# Mutating a nanobody against an AraC/XylS-type protein

The target is an HTH araC/xylS-type domain-containing protein from Solirubrobacterales.

Target sequence: MPAVRQATISQRTALYEDATEVVAREYASDLSLDEVARKIATSRRQLQRIYAEIGNTTFRDQLTQVRMERAAELLNQNGVTVREVANRVGYRQAAQFAKAFRVHHGMSPSEFRRR

Starting nanobody, numbered sequentially along the chain: QVQLQESGGGLVQAGGSLTLSCAVSGLILSVYGFGWFRQAPGKEREFVAAISKFTGVTYYTDSVKGRFTISRDNAKNTVFLQMNSLKPEDTAVYYCAATKVGRSVSISLTSAYDYWGQGTQVTVSS

The two are predicted to dock like this:
Amino acid sequence: MPAVRQATISQRTALYEDATEVVAREYASDLSLDEVARKIATSRRQLQRIYAEIGNTTFRDQLTQVRMERAAELLNQNGVTVREVANRVGYRQAAQFAKAFRVHHGMSPSEFRRR
Amino acid sequence: QVQLQESGGGLVQAGGSLTLSCAVSGLILSVYGFGWFRQAPGKEREFVAAISKFTGVTYYTDSVKGRFTISRDNAKNTVFLQMNSLKPEDTAVYYCAATKVGRSVSISLTSAYDYWGQGTQVTVSS
């Protein structure tokens, strides 16, 4: 019985890492929890549990944080507008992007670029 | 049991280099972000560097940018702080810490970190 507990944790950790990799590749798309679950061959319900129990997070929170970190990298580059950065990281509306960016980074995208 | 164990501290001349290591056990490195903090005598513990849990993006306090590099090796369960061009002002106890928090606004705050090492002394002589 001890080995069952460790094997289960290892299996769920591997699924979490697989989910994280899907998010890292596909964050710019209209990615859903259902789509990630399908890609890594698990159920939506199991994936929610894996995010909560292994990752101490949610799919939506992870996706947002990945998008915000990638947005900051893009804002440091020449030749892209804030609206274009928002679009490249998967936001359709610049206002929603700016709100999430401020929550994650503590300042607006325009303020971040000026620093 | 979660353990963070720093090593690599010591006495070094100004202009020198040190590499700090943080051996991590009892955690899945890919689930956590990591930070280095330091505390000089008579001062509050201050943020030095962090590496985010999701993307591996690095953050630095202004006084160490260009001189210090945080990195991690998930296969070795180890977090590193490469410190170059050391100054007497860098003298402090350095702490490794782990966080579940992913937001950059929080990654510099001591309150965001759940697990801490015991610290390693770095002394930079003039």

All structures and outcomes here are computed rather than measured, so real binding may differ.

Candidate 1. The nanobody gets I28V in CDR1 and V57E in CDR2, where the original side chains rest against target T13 and E69, respectively. The pair is computed to be strongly unfavorable. No reliable pose emerges, so there are no new contacts to read. Repulsion between the new glutamate and target E69 is plausible, but I28V could also contribute.

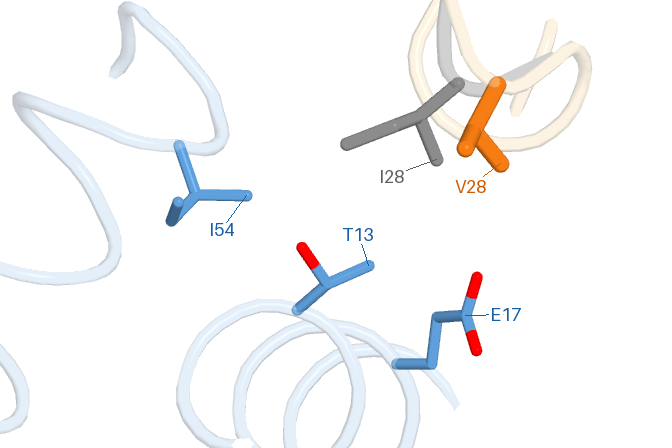
I28V overlaid on the earlier pose, with the old side chain gray, the new one orange and target T13, E17 and I54 blue. These views use one predicted model apiece and draw its polar contacts as dashes; the text follows the consensus of the predictions, so the two can differ.

Candidate 2. K53R in CDR2 and R103L in CDR3 replace a lysine that grazes target G55 and an arginine that brushes target Q65, V103 and H104. The candidate far outperforms the start in silico and becomes the incumbent. Binder R53 hydrogen-bonds to the backbone of target G55, L103 packs against target H104, and Y59 gains a hydrogen bond to target E69. Turning two marginal contacts into definite ones probably helps, though neither mutation can be credited alone.

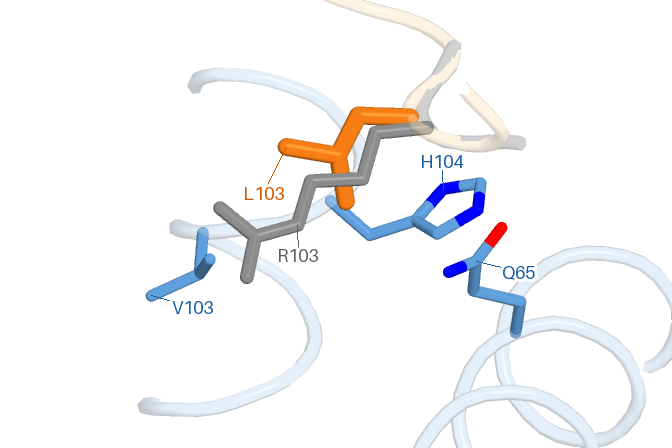
R103L beside target Q65, V103 and H104.

Candidate 3. S104A and V105S alter two CDR3 residues whose backbones pair with that of target H104. The serine also hydrogen-bonds to target H105, and the valine lies along target H104, H105 and G106. The change is computed to be roughly neutral, and the incumbent stays. Binder A104 loses the bond to target H105, while S105 adds one to the target H104 backbone. Both backbone pairings survive, which may explain the tolerance.

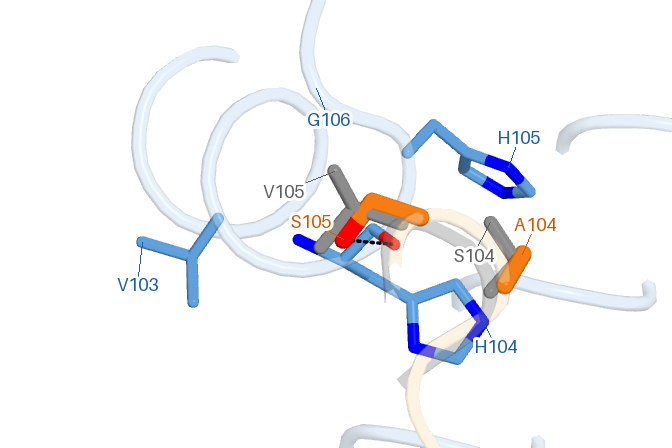
S104A and V105S with target V103, H104, H105 and G106.

Candidate 4. V31A and V105A shorten two binder valines, the first touching target Y16, I54 and G55, the second target H104, H105 and G106. Together they are predicted to boost binding, and both are kept. Binder A31 retains target G55, while I28 gains contact with target I54. Binder A105 keeps its backbone bond and still touches target H105. Smaller side chains may let the loops settle better, but the contacts give no clear explanation.

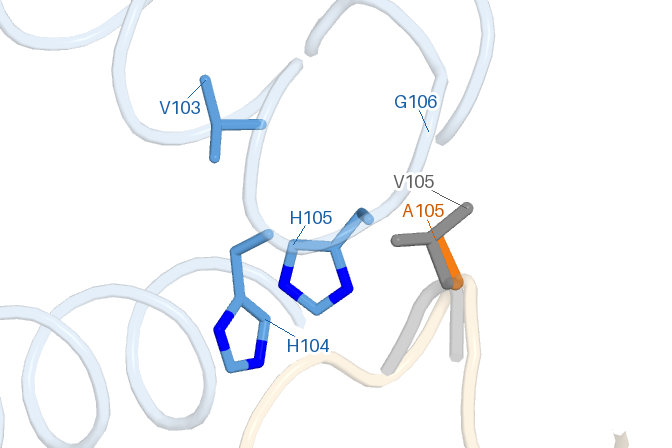
V105A next to target V103, H104, H105 and G106.

Candidate 5. S52Q lengthens a CDR2 serine that hydrogen-bonds to target E69. It underperforms the incumbent in silico by a wide margin. The glutamine touches the glutamate without bonding to it, and binder T55 loses its own bond to that residue. The longer side chain probably disrupts a snug arrangement of hydroxyls around the carboxylate.

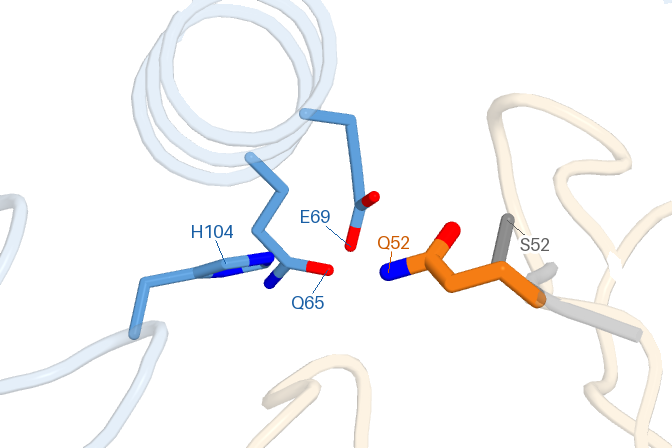
S52Q among target Q65, E69 and H104.

Candidate 6. S30L and Y59K replace binder residues that hydrogen-bond to target E17 and E69, respectively. The combination is predicted to diminish binding sharply. The leucine still touches target E17 but has no hydroxyl to offer, and the lysine finds no steady partner. Other contacts shift, with binder L103 losing its packing and S104 its backbone bond at target H104. The lost hydrogen bonds are a likely cause, with each mutation's share unknown.

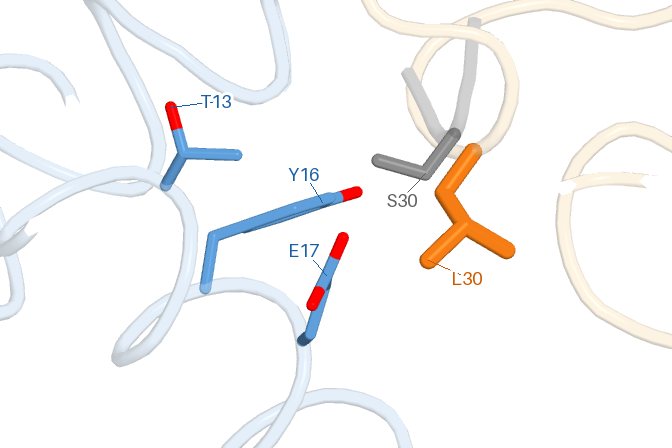
S30L near target T13, Y16 and E17.

Candidate 7. F54P, V57P and A105G arrive together. In the incumbent, the phenylalanine contacts target T57, Q62 and Q65, the valine target E69, and the alanine target H104 and H105. The trio is computed to be highly unfavorable, and the nanobody cannot be placed with confidence. Two prolines might distort CDR2, while glycine might loosen CDR3.

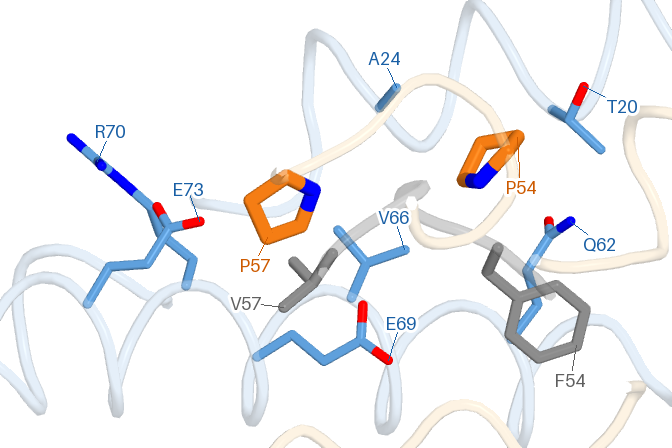
F54P and V57P with target residues including Q62, V66, E69 and E73.

Candidate 8. S52K and Y59T change two binder residues that hydrogen-bond to target E69, and L103H changes one that leans on target H104. In silico, this set badly underperforms. Binder K52 forms a salt bridge with target E69, and H103 hydrogen-bonds to target H104. Binder S104 also gains a bond to the glutamate, but positions 55 and 59 lose theirs and V57 loses its packing. A new charge pair apparently cannot make up for the disturbed CDR2 contacts.

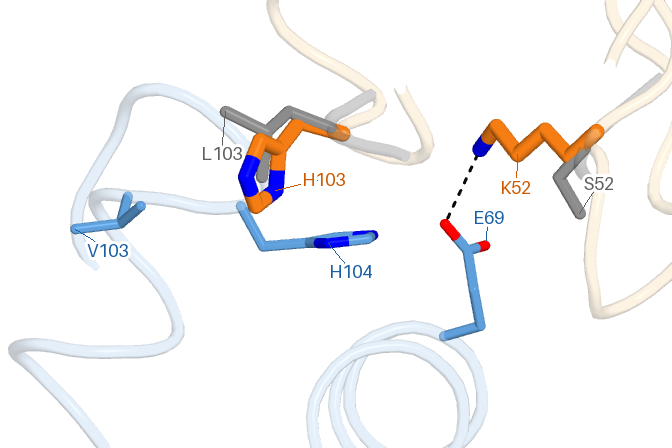
S52K and L103H with target E69, V103 and H104.

Candidate 9. V57P, on its own this time, replaces the binder valine lying against target E69. It is predicted to diminish binding greatly, and no dependable pose is found. Proline restricts the backbone and removes an amide hydrogen, either of which could upset the shape of CDR2.

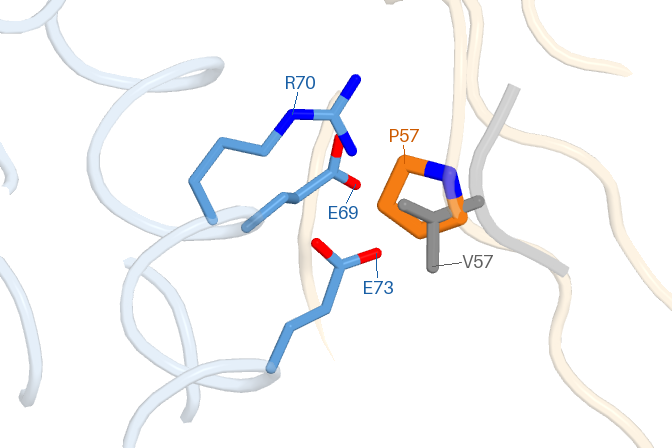
V57P overlaid on the earlier pose, near target E69, R70 and E73.

Candidate 10. F54Q puts a polar amide in place of the binder ring that sits against target T57, Q62 and Q65. The mutation is computed to be very unfavorable and leaves the pose uncertain. As the only change, it suggests that the ring's broad nonpolar surface helps anchor CDR2 on the target helix.

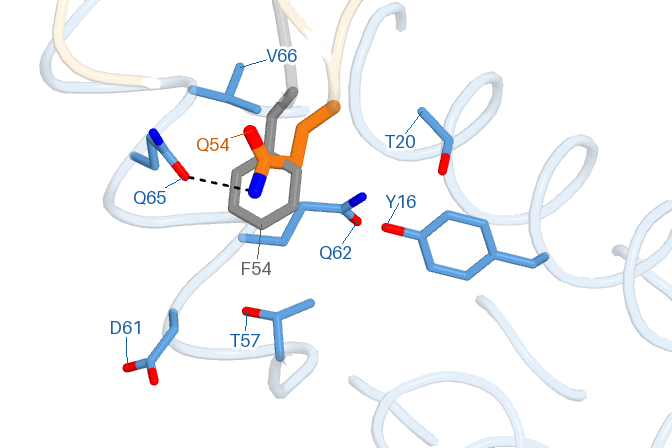
F54Q amid target residues including T57, Q62, Q65 and V66.

Candidate 11. R53Y and F54L replace the binder arginine that bonds to the backbone of target G55 and N56, along with that same ring. The candidate heavily underperforms in silico. Binder L54 still packs against target Q62, Q65 and V66, but Y53 has no stable contact, and V57 and Y59 lose their interactions with target E69. Losing the arginine's bonds, the ring's area or both could be responsible.

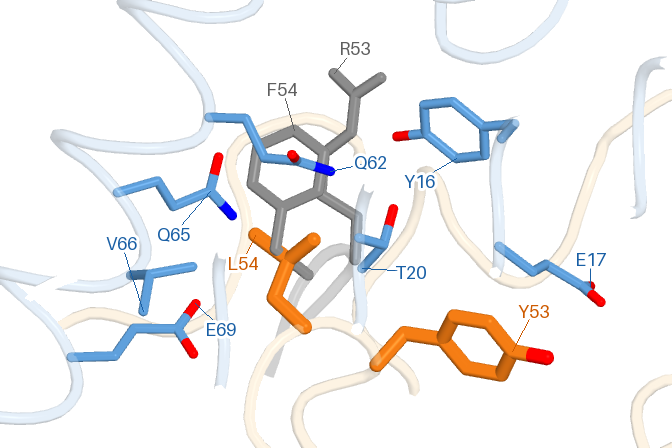
R53Y and F54L with target residues including Y16, Q62, Q65 and V66.

Candidate 12. S52T and V57F change binder residues that respectively bond to and rest on target E69, while K100Q changes a CDR3 lysine touching target N56. The three are predicted to boost binding and give a new incumbent. Binder T52 keeps the hydrogen bond and adds packing, F57 spans target E69, A72 and E73, and Q100 hydrogen-bonds to target N56 and the G55 backbone. These gains seem to outweigh losses such as the bond from binder Y59 to target E69, though no single mutation is isolated.

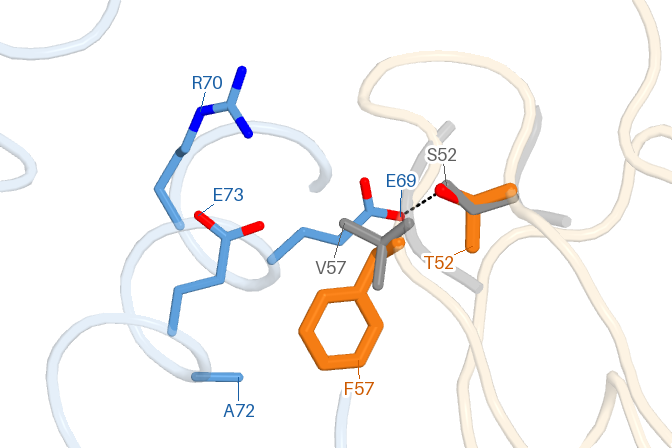
S52T and V57F against target E69, R70, A72 and E73.

Candidate 13. G33S adds a side chain at a CDR1 position with no consistent target contact. It outperforms the incumbent in silico and is carried forward. The serine has no steady target partner either, but binder S104 picks up packing with target H104 and a hydrogen bond to target H105, and binder A105 shows its backbone bond to target H104 again. The effect looks indirect, perhaps through better support for CDR3.

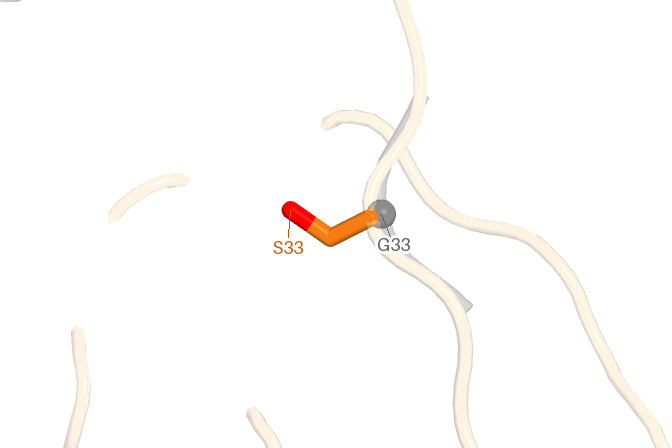
G33S, with no target residue near enough to draw.

Candidate 14. S30T adds a methyl group to the binder serine that touches and hydrogen-bonds to target E17. Predicted binding is essentially unchanged, so the serine stays. Threonine makes the same contacts, suggesting that the hydroxyl is the useful part.

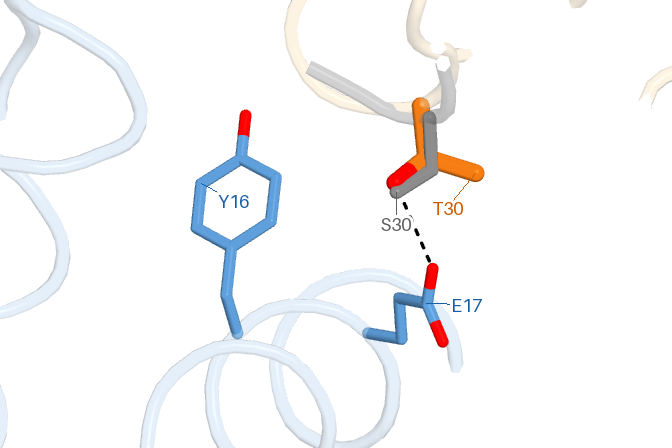
S30T beside target Y16 and E17.

Candidate 15. F54R replaces the binder ring now resting on target Q62, Q65 and V66. T55I replaces a threonine that packs against target V66, E69 and R70 and hydrogen-bonds to the glutamate. The pair is computed to be strongly unfavorable, with no trustworthy pose. Removing an aromatic anchor and a bonding hydroxyl together probably costs CDR2 its fit.

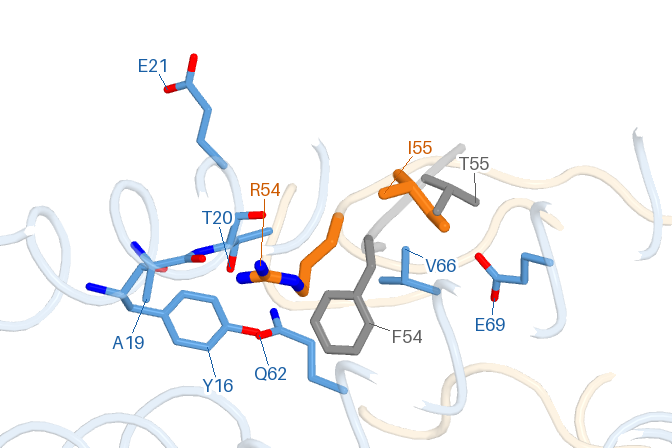
F54R and T55I overlaid on the earlier pose, near target residues including Y16, Q62, V66 and E69.

The best design overall is candidate 13, which far outperforms the start in silico. It carries V31A, G33S, S52T, K53R, V57F, K100Q, R103L and V105A.

Final sequence: QVQLQESGGGLVQAGGSLTLSCAVSGLILSAYSFGWFRQAPGKEREFVAAITRFTGFTYYTDSVKGRFTISRDNAKNTVFLQMNSLKPEDTAVYYCAATQVGLSASISLTSAYDYWGQGTQVTVSS

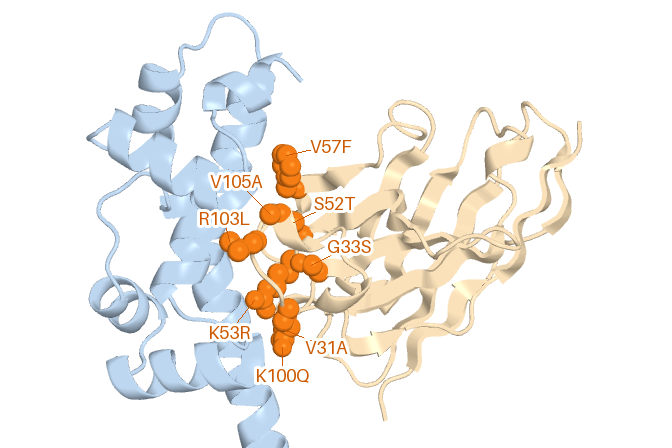
The final complex, with the target pale blue, the binder pale orange and side chains that differ from the start as orange spheres.

The predictions favor a binder whose CDR2 fits closely along the target helix from Q62 to E73. That means small hydroxyl side chains at binder positions 52 and 55 to bond with target E69, and phenylalanine at 54 to cover target Q62, Q65 and V66. Arginine at 53, reaching the target G55 backbone, and phenylalanine at 57 also belong to the favored design, although each arrives with other mutations.

Around that core, the predictions favor serine or threonine at binder position 30 for target E17, and serine at 33, apparently for indirect support. Favored combinations also include alanine at 31 and 105, glutamine at 100 near target N56, and leucine at 103. Binder positions 104 and 105 pair with target H104 through their backbones and tolerate small side chains.

The clearest things to avoid in the binder are glutamine at 52 or 54 and proline at 57. Combinations that put a charge at 52, 54 or 57 are also strongly disfavored in the predictions, even when a salt bridge to target E69 forms.